User: The target is Plasmid stabilization system protein, from Planctomycetaceae.

Target sequence: MARIILTAAAKNDLATIWSYIANDNPTAADKLLAQIDATFDLIRKSSDIGFSVENISPGLRCKPVKRNYLIFYKVSDSDIYIVHVLHAARDYERLFPS

Starting nanobody, numbered sequentially along the chain: DVQLVESGGGLVHPGGSLRLSCAASGRTFSDLFVGWFRQAPGKDREFVAAISSSGGSTYYADSVQGRFTISRDNDKNSVYLQMNSLKPEDTAVYYCAALEFGDSESPDILRKYWGRGTQVTVSS

Predicted complex (target, then binder):
Amino acid sequence: MARIILTAAAKNDLATIWSYIANDNPTAADKLLAQIDATFDLIRKSSDIGFSVENISPGLRCKPVKRNYLIFYKVSDSDIYIVHVLHAARDYERLFPS
Amino acid sequence: DVQLVESGGGLVHPGGSLRLSCAASGRTFSDLFVGWFRQAPGKDREFVAAISSSGGSTYYADSVQGRFTISRDNDKNSVYLQMNSLKPEDTAVYYCAALEFGDSESPDILRKYWGRGTQVTVSS
């Protein structure tokens, strides 16, 4: 079974999301993190459930989550690298090289 | 397996200062994203402040911005909340919380831990 590997950038993204949402509603922050974690498990089971965003970066895929968050990931050697977890309203394309 | 123990709470007059400490036990302190939350009687739990594992990023609730400072000392496995210009509205039980990013082979890779809390009372 594929492994989920969080990059340093993705870990920072998750911590930022937790802190941002918790500033308004700690229960909602906990719920969103749980939904993101469950979505990681869905991606592990079927890495093609996200859509391809080759126009942003080669091999990049994106899976939306609730509250307009997006999980960006790449598949390498059967493993899944979570590259970023970002709000859809951000100018996130500039965070990816090329 | 992480345990968080808060200390430094107490009674202080308005305008005073307190420094809270959160000591973490376990093998992963340097990987933890740590935050402070508080809960006043009859109110919902409220975010106060958080600090990244490296200490490079800090976050504050609007109600404490400019008065509270979060910091960490990874050599002492501790996170600190310096609380200045305290107001009666800051009266609450303060909780330390942490995010741990688990093993990539586990289906449950986001873990949260809570301390037992420390009482802060601001009263004349």

Reply: All structures and binding changes here are computed predictions, not laboratory measurements.

User: The first step is F101->M in the binder's CDR3, where phenylalanine rests against target L6, K11 and L14. Does it leave the target bound more firmly?

Reply: Yes, binding is predicted to be firmer, and M101 is carried forward. Methionine keeps K11 and L14 but gives up L6, while binder E105 leaves target R3. A flexible hydrophobic chain may fit here more easily than a rigid ring.

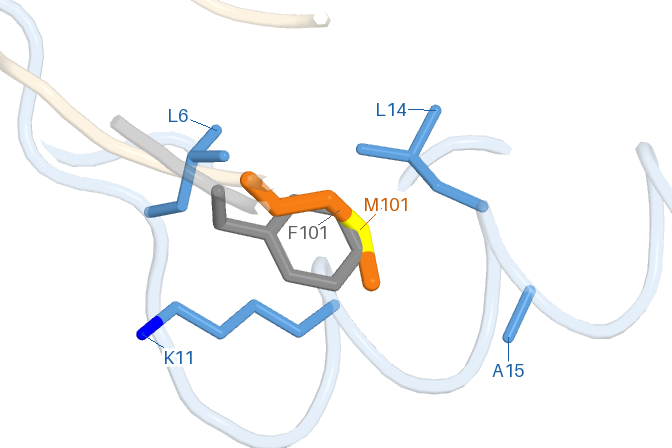
F101->M beside target L6, K11, L14 and A15, with the old side chain gray, the new one orange and target residues blue. These views use one predicted model apiece and draw its polar contacts as dashes; only those that persist from model to model count as bonds in the text.

User: Binder S57, in CDR2, has no consistent contact with the target. Is S57->N tolerated without loss of affinity?

Reply: Yes, with predicted affinity about unchanged, so S57 stays. Asparagine hydrogen-bonds to target N12, and binder S104 gains a backbone bond with target I4. These bonds may only repay the cost of displacing water.

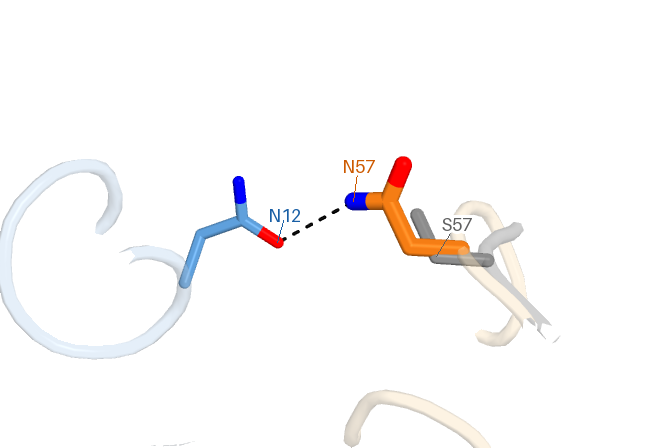
S57->N beside target N12.

User: In CDR3, binder G102 just grazes target L6. Does G102->Y strengthen binding?

Reply: No, modelled binding stays about the same, and G102 remains. Tyrosine only brushes target I4 and L6. Binder D103 and S104 gain contacts along that strand, but binder Y59 loses target T16, so the changes may cancel.

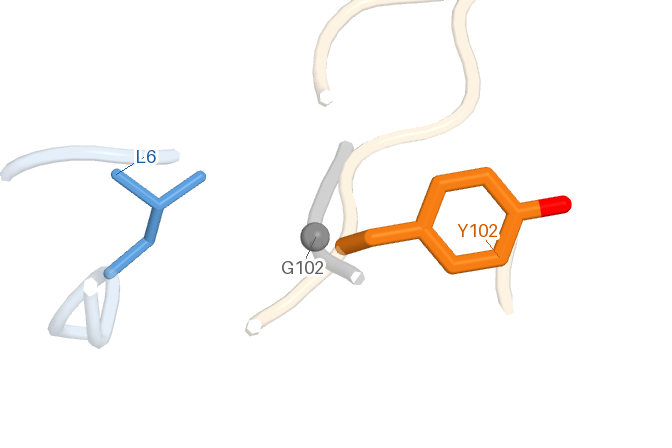
G102->Y next to target L6.

User: Binder K112, in CDR3, lies against target W18 and forms a salt bridge with D30. Does K112->G hold the target more firmly than the best design so far?

Reply: No, less firmly in the prediction, so K112 stays. The variant has no reliable placement from which to read contacts. Losing the charge pair and loosening the loop are both plausible costs.

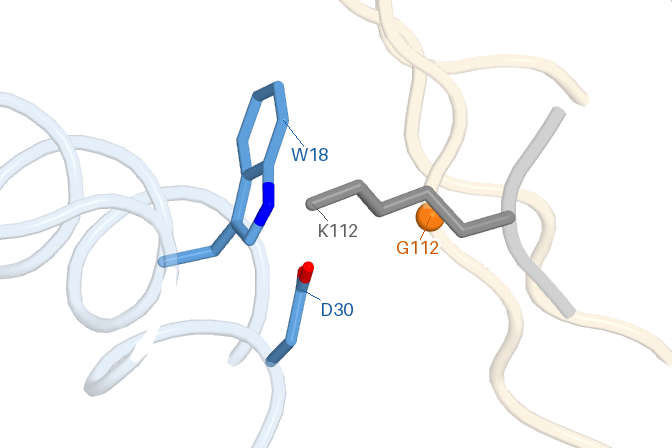
K112->G with target W18 and D30.

User: Next, G35->L in CDR1 comes with I109->L in CDR3. Binder G35 skims target W18, while I109 contacts target I4, L6 and F40 and bonds to D37 through its backbone. Is the pair tolerated?

Reply: No, much of the predicted affinity is lost, and neither is kept. No trustworthy binding arrangement emerges. Leucine at 35 might crowd W18, or different branching at 109 might spoil the fit, but the effects cannot be separated.

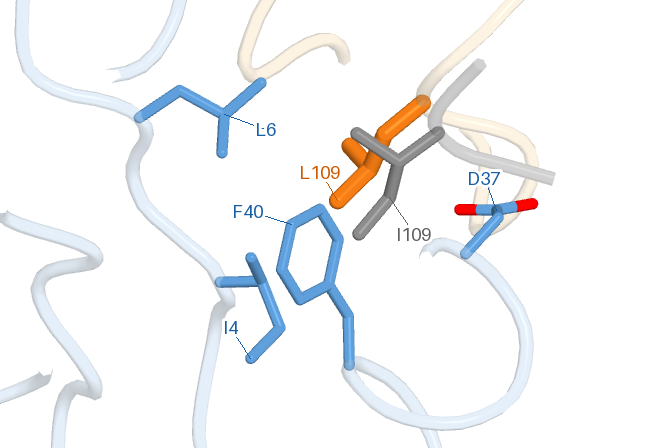
I109->L among target I4, L6, D37 and F40.

User: Binder E105, in CDR3, currently has no lasting target contact. Does E105->Y strengthen binding?

Reply: No, computed binding is about level, so E105 stays. Tyrosine lies along target M1, A2 and R3, its backbone bonds to R44, and binder S104 pairs with target I4. The contacts do not explain why this brings no gain.

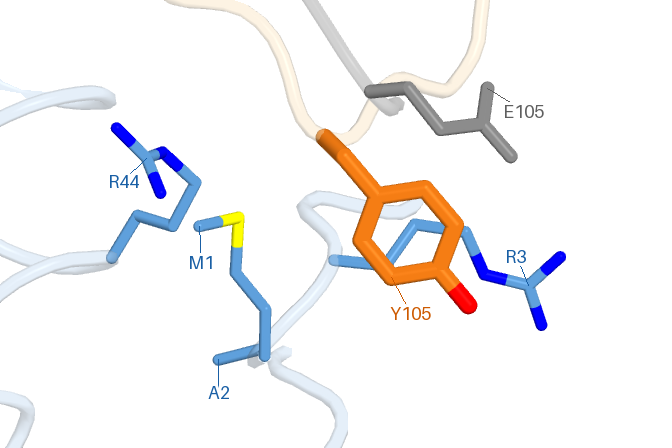
E105->Y near target M1, A2, R3 and R44.

User: Binder F33, in CDR1, sits on A15 and W18 of a target helix. I'm curious whether F33->L gives a firmer hold.

Reply: Yes, the predicted hold is firmer, and the replacement joins the best design so far. Leucine keeps both contacts, suggesting that a smaller hydrophobic group fits this helix face better. Binder S104 and E105 regain target I4 and R3 respectively, while binder L99 loses W18.

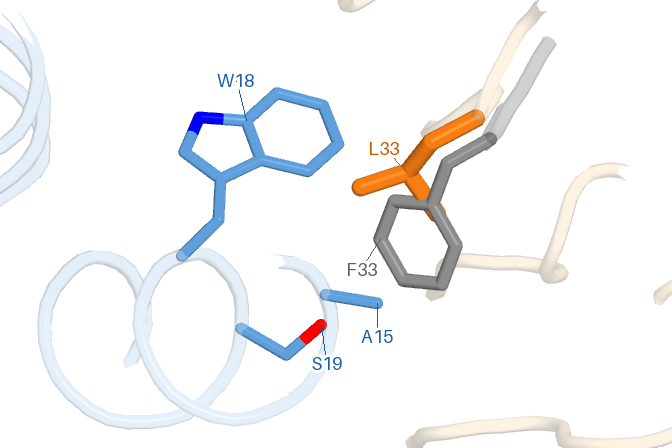
F33->L against target A15, W18 and S19.

User: Binder M101 touches target K11 and L14, and binder K112 pairs with target D30. Are M101->W and K112->Y tolerated together?

Reply: No, expected affinity falls sharply, and both are dropped. The modelled complex is too uncertain to show contacts. Tryptophan may be too bulky and tyrosine cannot form the salt bridge, so either or both could be responsible.

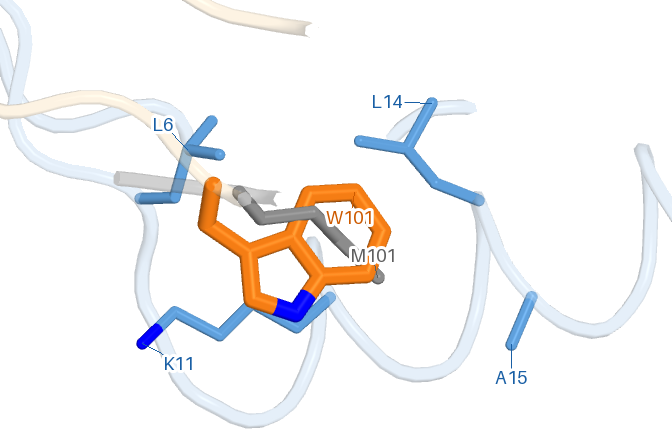
M101->W beside target L6, K11, L14 and A15.

User: Binder S57 now brushes target N12, and P107 in CDR3 lightly meets target D37, D41 and R44. Does combining S57->N with P107->G strengthen binding?

Reply: No, predicted binding hardly moves, and neither is adopted. Asparagine still only grazes N12, and glycine grazes D41. Binder A50 gains target W18, and binder E105 gains target M1 and R44. Both replaced side chains appear peripheral.

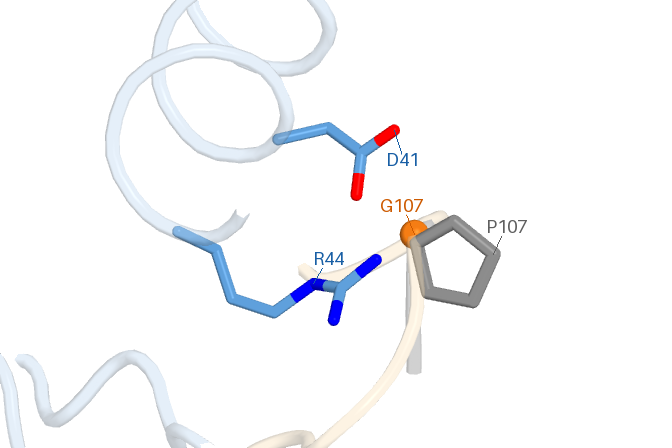
P107->G near target D41 and R44.

User: Binder L33 contacts target A15 and W18. Binder Y59, in CDR2, covers target A15, T16 and S19 and hydrogen-bonds to T16. Do L33->W and Y59->L leave the target more firmly bound?

Reply: No, far less firmly by prediction, so both are discarded. The binder finds no convincing position. Tryptophan may overfill its space, and leucine lacks tyrosine's hydroxyl, but this step isolates neither.

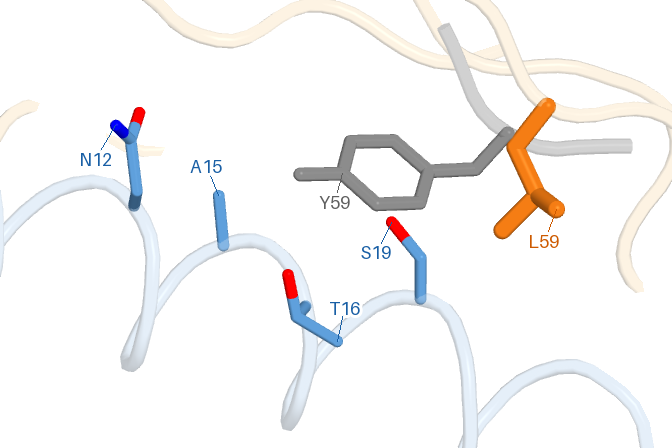
Y59->L with target N12, A15, T16 and S19.

User: Binder E105 touches target R3, while I109 still meets target I4, L6 and F40, with a backbone bond to D37. Are E105->D and I109->Y tolerated?

Reply: Yes, and predicted affinity even improves greatly, so both are carried forward. D105 contacts target M1 and R3, and its backbone bonds to R44. Y109 loses L6 but keeps I4, F40 and the backbone bond, leans on target D37 and D41, and hydrogen-bonds to D41 and R44. Binder L110 also reaches target I36, and binder M101's backbone bonds to target K11. Tyrosine plausibly suits a hydrophobic patch with a polar rim, though the gain belongs to the pair.

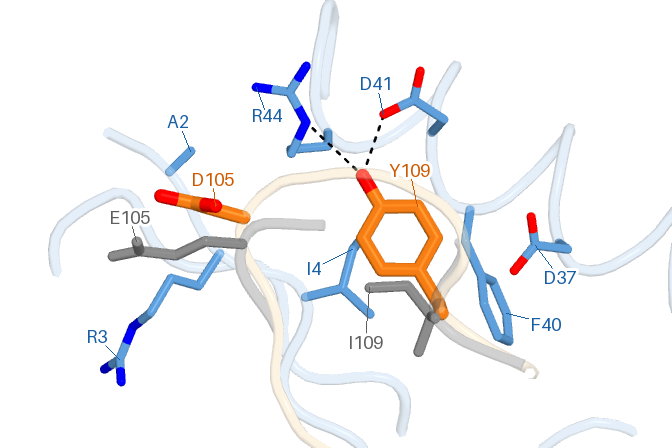
I109->Y and E105->D among target A2, R3, I4, D37, F40, D41 and R44.

User: Binder L99, in CDR3, touches the target's L33. Does L99->V strengthen binding?

Reply: Yes, modelled binding strengthens, and V99 is kept. Valine contacts both target L33 and W18, although binder M101 loses its backbone bond to target K11. The compact branched chain probably nestles better against these two hydrophobic residues.

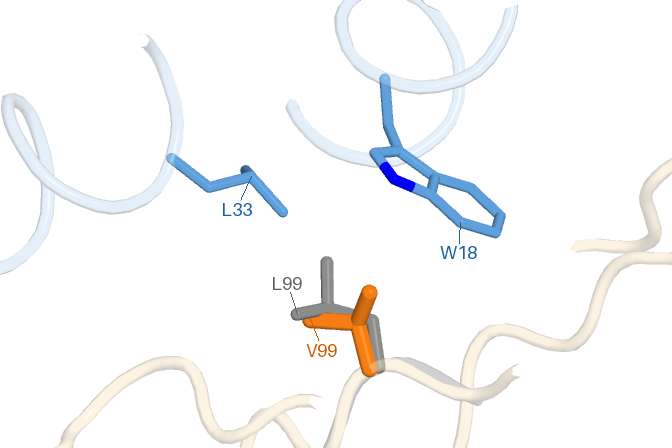
L99->V against target W18 and L33.

User: The binder's L33 rests on target A15 and W18. Does L33->Y bind more firmly than the best design so far?

Reply: No, the predicted hold is much weaker, so leucine stays. Tyrosine keeps both contacts and hydrogen-bonds to target S19 and the A15 backbone. However, binder D31 loses its salt bridge to target K11, and binder A50 and Y59 lose W18 and A15 respectively. The larger ring seems to unsettle its neighbours, consistent with leucine outperforming phenylalanine.

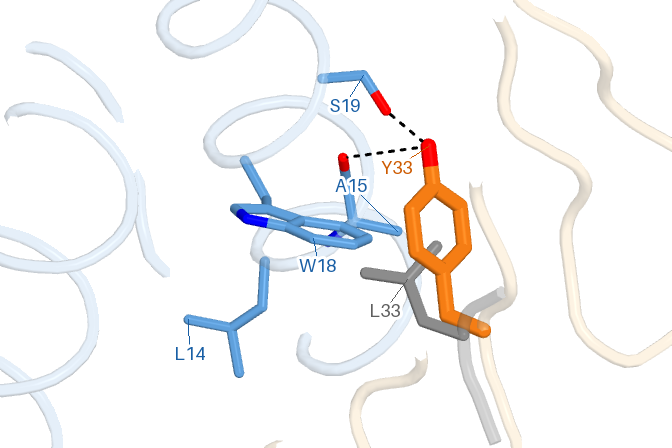
L33->Y beside target L14, A15, W18 and S19.

User: Binder M101 lies against target K11 and L14. Is M101->E tolerated?

Reply: No, computed affinity drops, and M101 remains. Glutamate forms a salt bridge with K11 and touches target L6, but leaves L14. Among other shifts, binder D31 loses its own bridge to K11. The design probably just trades one charge pair for another while putting charge near hydrophobic surface.

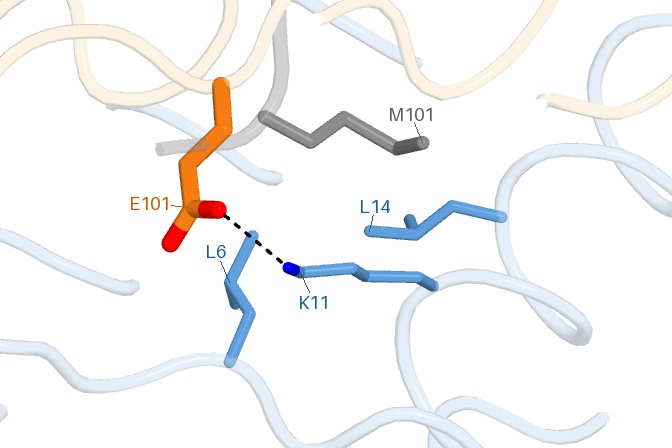
M101->E with target L6, K11 and L14.

User: Binder V99 contacts target W18 and L33. Does V99->T strengthen binding?

Reply: No, binding is predicted to get far weaker, so V99 stays. Threonine holds no stable target contact. It has nearly valine's shape, with a hydroxyl in place of a methyl, which suggests that this spot needs a nonpolar group.

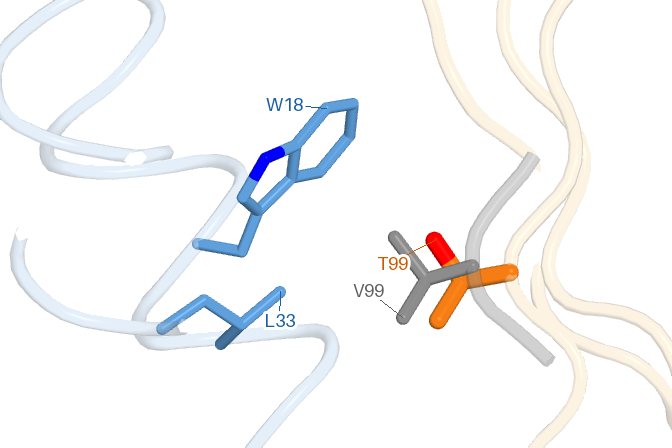
V99->T near target W18 and L33.

User: Binder D105 meets target M1, R3 and R44, and Y109 engages target I4, D37, F40, D41 and R44. Do D105->E and Y109->D give a firmer hold?

Reply: No, a far looser one is predicted, and neither is kept. Both positions lose their steady contacts, and the binder shifts, with its S52 and Y59 bonding to target N12. Aspartate at 109 removes the ring and may be repelled by D37 and D41, though its share is not isolated.

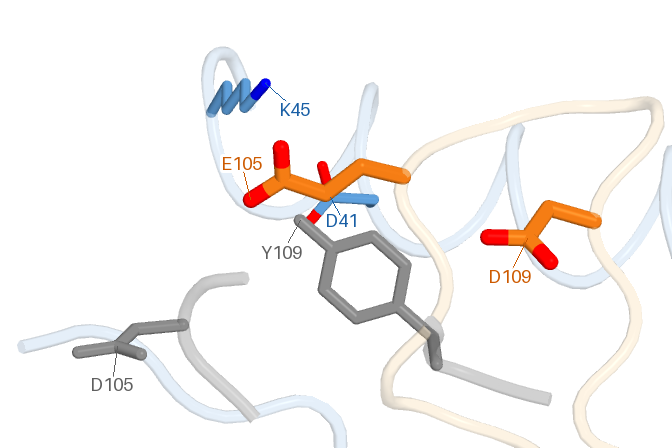
Y109->D and D105->E near target D41 and K45, with the old binder laid onto the new pose.

User: Binder S104, in CDR3, pairs backbone to backbone with target I4. Is S104->Y tolerated?

Reply: No, the expected loss of affinity is large, so serine stays. No dependable complex is modelled. A backbone bond still requires close approach, and there is probably no room for a ring when the loop lies along this strand.

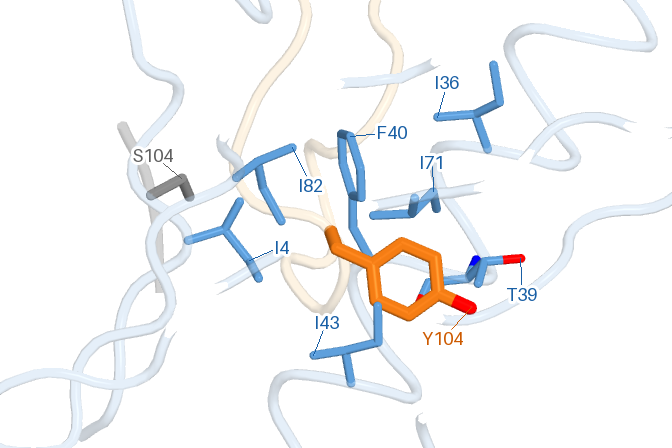
S104->Y laid onto the earlier design's pose, among target I4, I36, T39, F40, I43, I71 and I82.

User: Binder D108, in CDR3, sits near target D37, another negative charge. Does D108->G strengthen binding?

Reply: No, predicted binding stays about the same, and D108 remains. Glycine's backbone bonds to D37, but binder Y109 stops resting against that residue. Relief from repulsion may be offset by this loss or by a floppier loop.

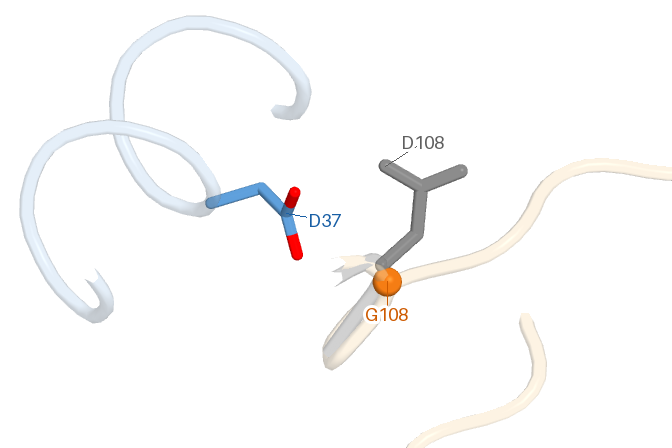
D108->G beside target D37.

User: Which design is best overall?

Reply: The one carrying F33->L, L99->V, F101->M, E105->D and I109->Y. It is predicted to bind far better than the start, with a confidently modelled interface.

Final sequence: DVQLVESGGGLVHPGGSLRLSCAASGRTFSDLLVGWFRQAPGKDREFVAAISSSGGSTYYADSVQGRFTISRDNDKNSVYLQMNSLKPEDTAVYYCAAVEMGDSDSPDYLRKYWGRGTQVTVSS

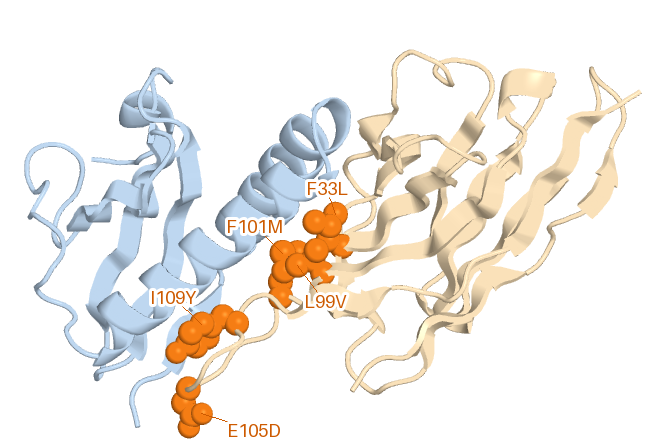
The final complex, with the target pale blue, the binder pale orange and side chains that differ from the start as orange spheres.

User: What does this target want from a binder?

Reply: The predictions favor modestly sized nonpolar side chains against its helices: binder L33 on target A15 and W18, V99 on target W18 and L33, and M101 on target K11 and L14. Binder F37, F47 and Y59 extend that coverage, though none is tested alone.

They also favor binder Y109 together with D105, the tyrosine spanning target I4 and F40 and the polar D41 and R44. Small S104 appears to allow backbone pairing with target I4, while binder K112 and D31 supply opposite charges for target D30 and K11.

They disfavor aromatic rings at binder positions 33 and 104, a polar group at 99, negative charge at 101 and probably 109, and removal of the lysine at 112. Extra hydrogen bonds at the edge bring little predicted benefit, and those gained by disturbing the hydrophobic fit are best avoided.